The starting design is a 68-residue minibinder that lays two helices against Rof, a transcriptional antiterminator from Leptolyngbya.

Target sequence: MQPYQPIRCDLYDELVLLAMRHQSCTIVYQDAAHQKIVLEAQIVDVYSQNKQEFLRLQSGTILRLDTLVQVNQLKFKDGSGDFGNF

Starting design: HLSLRERVKEAYEKIMRSIKERMIERARDRGGDSPEAREDFRRRFRRLRKILRDDYRRLIAEVEALEQ

In silico complex, binder last:
Amino acid sequence: MQPYQPIRCDLYDELVLLAMRHQSCTIVYQDAAHQKIVLEAQIVDVYSQNKQEFLRLQSGTILRLDTLVQVNQLKFKDGSGDFGNF
Amino acid sequence: HLSLRERVKEAYEKIMRSIKERMIERARDRGGDSPEAREDFRRRFRRLRKILRDDYRRLIAEVEALEQ
């Protein structure tokens, strides 16, 4: 897995908000084989460990935040969004 | 012993503390202590607080309607 690349602050804030509201989300992420995976899940925590950042889903699945492509309408891998500004 | 209204208030306050703690943790790991960094933190926290305060106010209105 590549060295962790921190996501933008406003995207991090949105993930924290989703976790605190216990909202079910459409999550798109890219696995180690660079395939896009789509799932519906609740985020139950967003946390830091060893200078990396993760989310945990209600299922127990853990995703590193820099593997995210999209959560609901929030684009993580698209450089065109205004949410990307620090 | 807490009323429903008091339980909702406690839950809101706990959520607000959790958000601030997550934001502080990230700032400690990735942010500087410059005036610009502190102002950015305050702006982002105020935004999240407003969203949750609006949620809290709507929930309190529902609780008050039930208590009538």

All structures and binding effects here are computed, not measured.

Binder residues I15, I19, L48, I51 and L52 cover a nonpolar patch formed by target V16, L17 and M20. Around it, binder arginines pair with target acids: R22 with D45, R26 and R30 with E53, R44 with D13, and R47 with E14. Each mutant is made from, and compared with, the incumbent, the best binder so far.

### Mutant 1

Q: Binder D29 grazes target S48 and K51, while R44 rests on target C9 and pairs with D13. Is D29→A/R44→A deleterious to binding?

A: Yes, severely so in the prediction. No reliable binding mode emerges. The lost salt bridge is a suspect, but this pair cannot separate the two mutations.

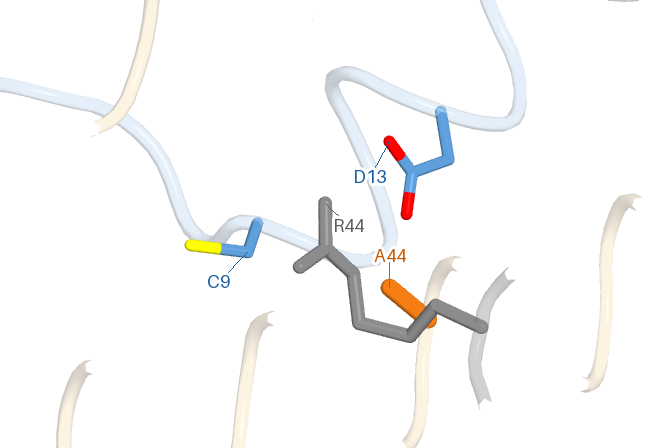
R44→A near target C9 and D13, with the old side chain gray, the new one orange and target residues blue. Only one of the repeated predictions is pictured each time, with dashes for its possible hydrogen bonds; the text goes by what most predictions agree on, which may be fewer bonds.

### Mutant 2

Q: With R44→K, which keeps the positive charge facing target C9 and D13, is binding tightened or loosened?

A: Greatly loosened, by the look of the model, which cannot place the binder with confidence. Charge alone seems insufficient; arginine's flat, multiply hydrogen-bonding tip may be needed.

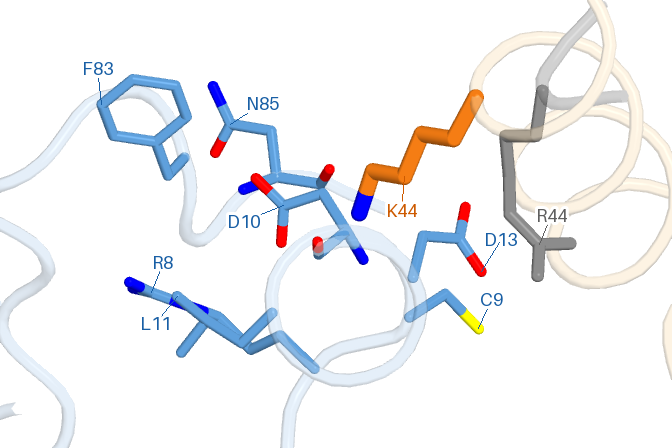
R44→K, overlaid on the incumbent's pose, near target C9, D10 and D13.

### Mutant 3

Q: Would R44→A alone, removing the side chain that reaches target C9 and D13, be a step backward?

A: Yes, predicted binding worsens sharply, and the docking is again uncertain. Losing this arginine is enough to account for the first mutant's result.

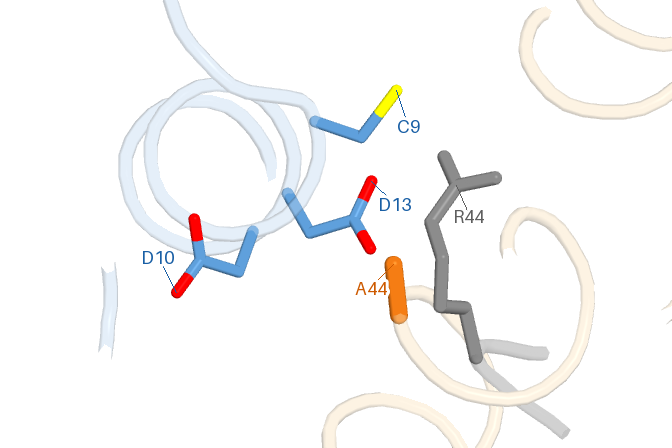
R44→A, overlaid on the incumbent's pose, beside target C9, D10 and D13.

### Mutant 4

Q: Binder I19 lies against target V16 and M20. Does the I19→E mutant still hold on as well as before?

A: No, it is predicted to hold on far less well, with no dependable pose. Burying a charge against nonpolar side chains is probably costly.

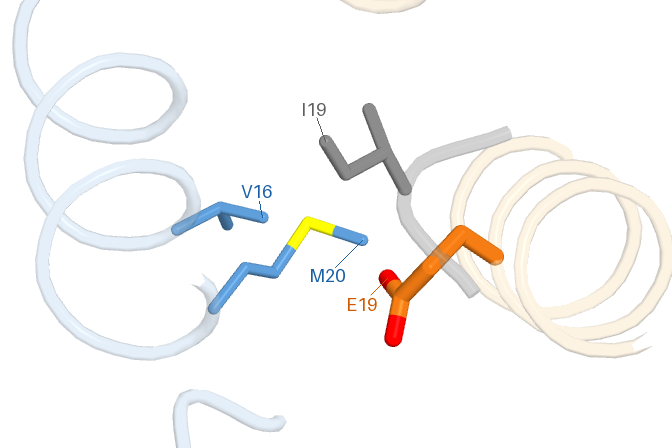
I19→E beside target V16 and M20.

### Mutant 5

Q: Binder E10, K14 and R38 make no lasting contact with the target. Is E10→I/K14→E/R38→L deleterious?

A: No, it is computed to be neutral. The replacements also stay clear of the target, which likely explains why. The starting design remains the incumbent.

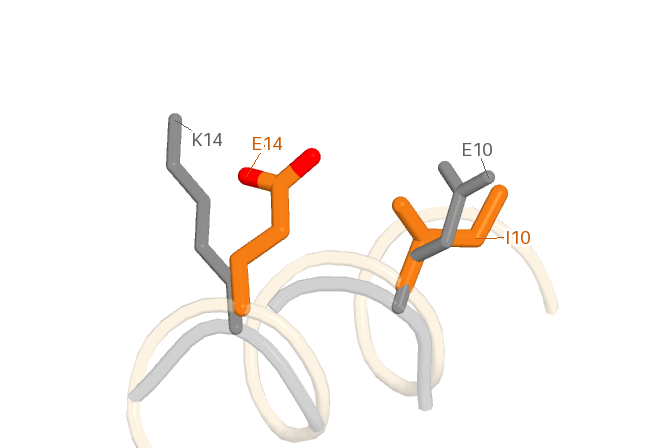
E10→I/K14→E, with no target residue close enough to draw.

### Mutant 6

Q: Binder R44 meets target C9 and D13, and I51 touches target L17. With R44→I/I51→V, is binding tightened or loosened?

A: Much loosened, the model suggests, and no convincing complex forms. This fits the other replacements of R44, leaving the effect of I51→V unknown.

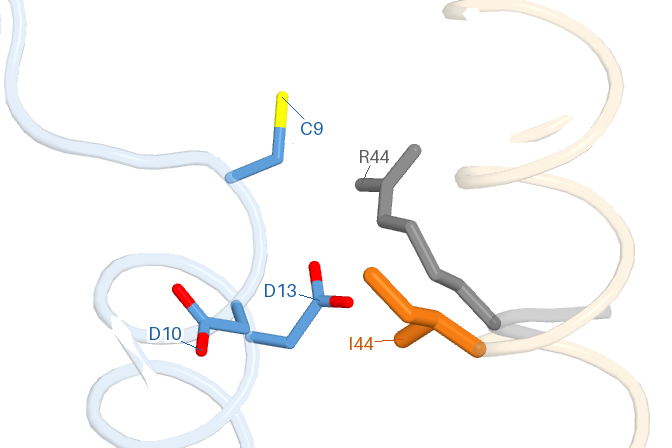
R44→I, overlaid on the incumbent's pose, near target C9, D10 and D13.

### Mutant 7

Q: Binder R47 forms a salt bridge with target E14. Would R47→E be a step backward?

A: Yes, a large one in predicted binding, and the binder's placement becomes unclear. Reversing the charge presumably turns attraction into repulsion.

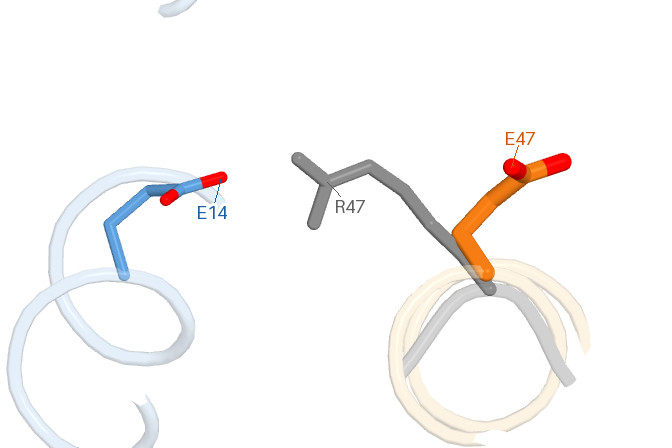
R47→E, overlaid on the incumbent's pose, opposite target E14.

### Mutant 8

Q: Binder R30 leans on target Y4, P6 and E53, pairs with that glutamate and hydrogen-bonds to the target's K51 backbone. Does the R30→N mutant hold on as well?

A: No, its modelled grip is weaker. Asparagine keeps only the contact with target P6, probably being too short for the rest, and has no charge for the salt bridge. Binder S18 and R22 also slip off target M20 and V16, respectively.

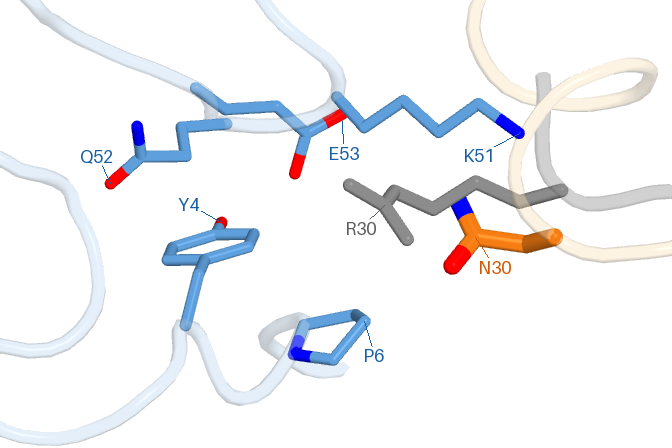
R30→N among target Y4, P6, K51, Q52 and E53.

### Mutant 9

Q: Binder R38 has no steady partner on the target. Is R38→L by itself deleterious?

A: No, the prediction is neutral. Leucine finds no partner either, and the mutation is not kept.

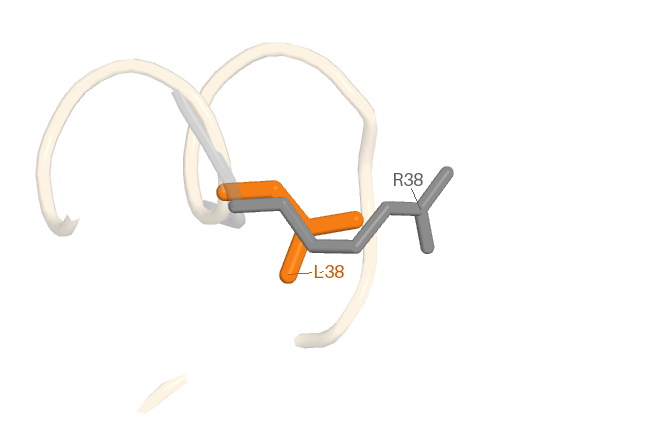
R38→L, with no target residue near enough to show.

### Mutant 10

Q: Binder E25 touches target S48, while binder R43 sits outside the interface. With E25→H/R43→W, is binding tightened or loosened?

A: Loosened, going by the prediction. Neither new residue engages the target, and binder R30 leaves target Y4, though R22 gains target M20. Losing the glutamate may be responsible, but it is not tested alone here.

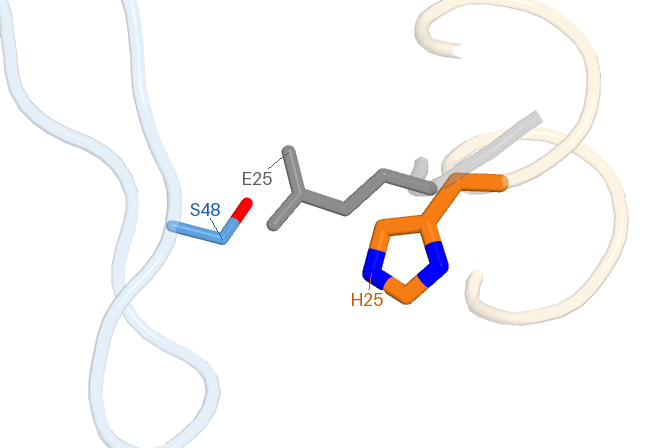
E25→H beside target S48.

### Mutant 11

Q: Binder A11 makes no stable contact, and S18 rests on target M20. Would A11→Q/S18→R be a step backward?

A: No, it is a predicted step forward and becomes the incumbent. R18 still touches target M20 and adds a salt bridge to D45, while binder R22 trades target V16 for Y47. Q11 stays out of contact, so R18 is the likelier cause, though it is not isolated.

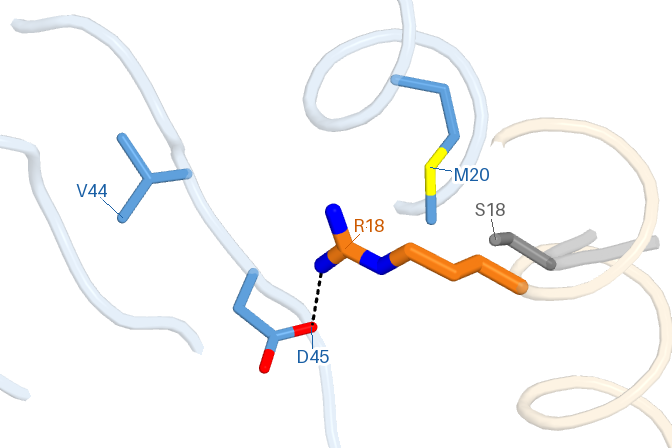
S18→R near target M20, V44 and D45.

### Mutant 12

Q: Binder E25 now only brushes target Y47 and S48. Does the E25→Y mutant hold on as well as before?

A: No, it is expected to hold on less well. Tyrosine makes no persistent contact, and binder R22 loses target Y47. As with histidine, a ring may be a poor substitute for an acid here.

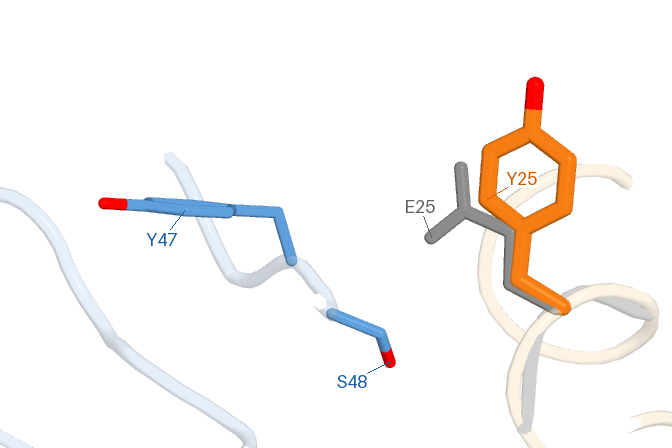
E25→Y beside target Y47 and S48.

### Mutant 13

Q: Is I19→A, which trims the side chain lying on target V16 and M20, deleterious?

A: No, it is predicted to be advantageous, and it is carried forward. Alanine retains target M20, which binder L52 now reaches too. A small nonpolar residue may let the helices settle better, without the buried charge that glutamate brings.

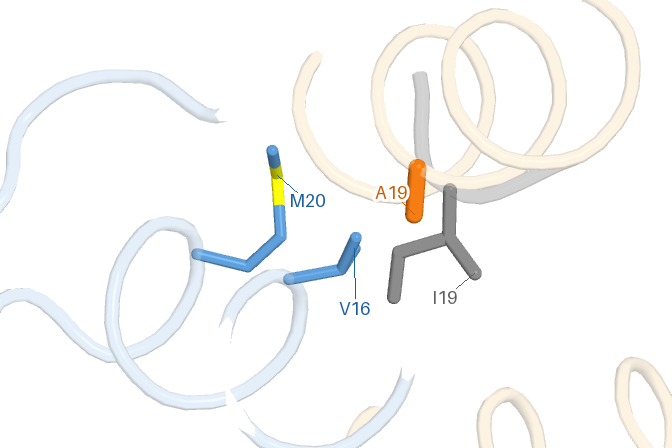
I19→A facing target V16 and M20.

### Mutant 14

Q: Binder R26 lies against target C9, Y12 and E53, pairs with that glutamate and hydrogen-bonds to the target's I7 backbone. With R26→F, is binding tightened or loosened?

A: Seemingly neither in the model, so the incumbent stays. Phenylalanine keeps the packing, binder R30 switches its hydrogen bond from target K51 to I7, and binder D29 engages target S48 and K51. These shifts may offset the lost polar bonds.

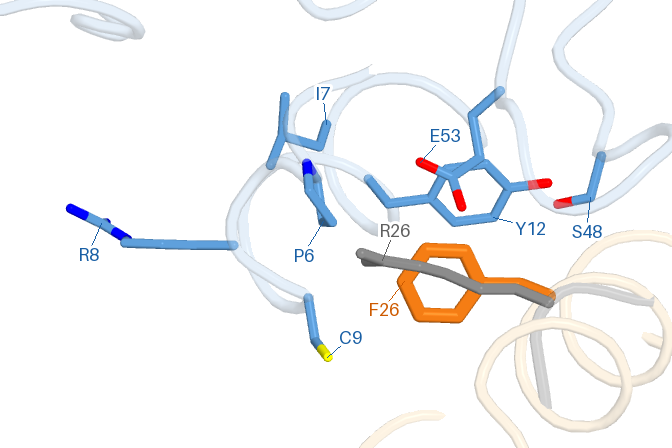
R26→F among target I7, C9, Y12 and E53.

### Mutant 15

Q: Binder R26 contacts target I7, C9, Y12 and E53, loop residue G32 has no steady contact, and L48 covers target V16 and L17. Would R26→F/G32→Q/L48→V be a step backward?

A: No, it is a computed step forward and the new incumbent. F26 sits on target C9, Y12 and E53, Q32 skims target C9, and V48 keeps target L17. Binder E25 and D29 close on target S48, with D29 also reaching Q49, while binder R30 and L52 release target K51 and M20. Since R26→F alone is neutral, the gain presumably needs one or both of its companions.

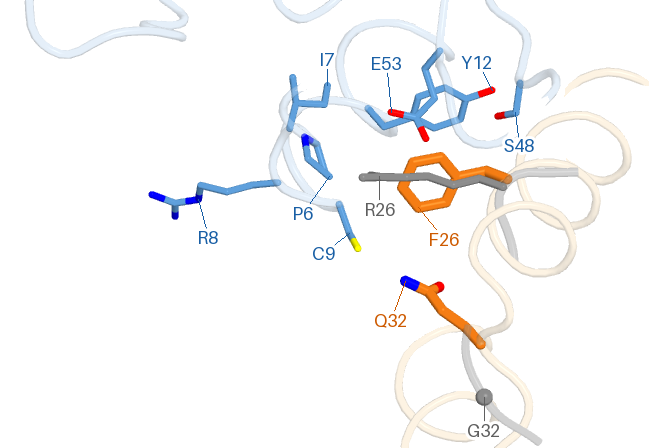
R26→F/G32→Q near target C9, Y12 and E53.

### Mutant 16

Q: Binder E25 now touches target S48 and hydrogen-bonds to its backbone. Does the E25→D mutant still hold on as well?

A: Yes, about as well by prediction, and the incumbent stands. Aspartate hardly reaches target S48, and binder D29 loses target Q49 and N50. The contacts do not explain this tolerance; keeping an acid may matter more.

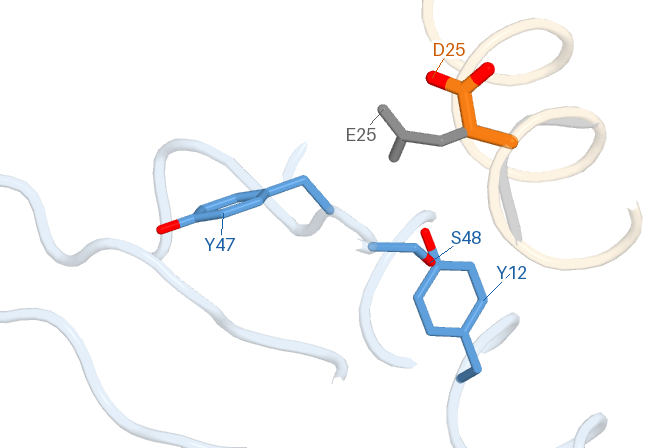
E25→D near target Y12, Y47 and S48.

### The final design

The overall best is mutant 15, which carries A11→Q/S18→R/I19→A/R26→F/G32→Q/L48→V and is predicted to bind far better than the start, in a confidently modelled complex.

Final sequence: HLSLRERVKEQYEKIMRRAKERMIEFARDRGQDSPEAREDFRRRFRRVRKILRDDYRRLIAEVEALEQ

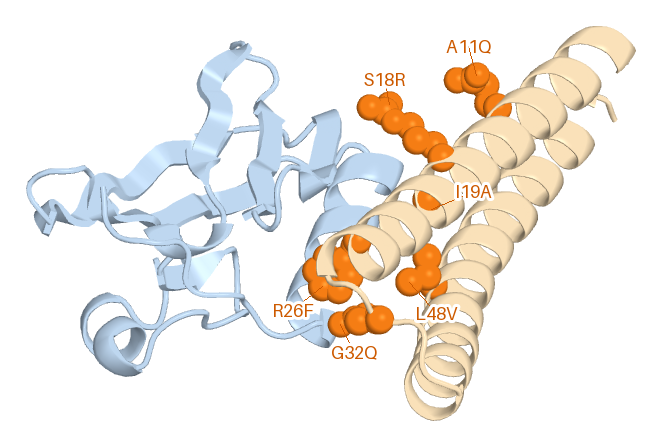
The final complex, with the target pale blue, the binder pale orange and side chains that differ from the start as orange spheres.

### What this target wants

The predictions favor arginines at binder positions 44 and 47, facing target D13 and E14, and at 30, facing target P6 and E53. In the best design, binder R18 and R22 also pair with target D45, although neither is tested alone.

Over target L17 and M20, the models favor a nonpolar surface, supplied by binder I15, A19, V48, I51 and L52, with alanine preferred to isoleucine at 19. Position 26 accepts arginine or phenylalanine against target C9 and Y12, and position 25 does best with an acid near target S48.

The predictions argue against replacing binder R44, even with lysine, placing glutamate at 19 or 47, shortening R30 to asparagine, or putting an aromatic ring at 25.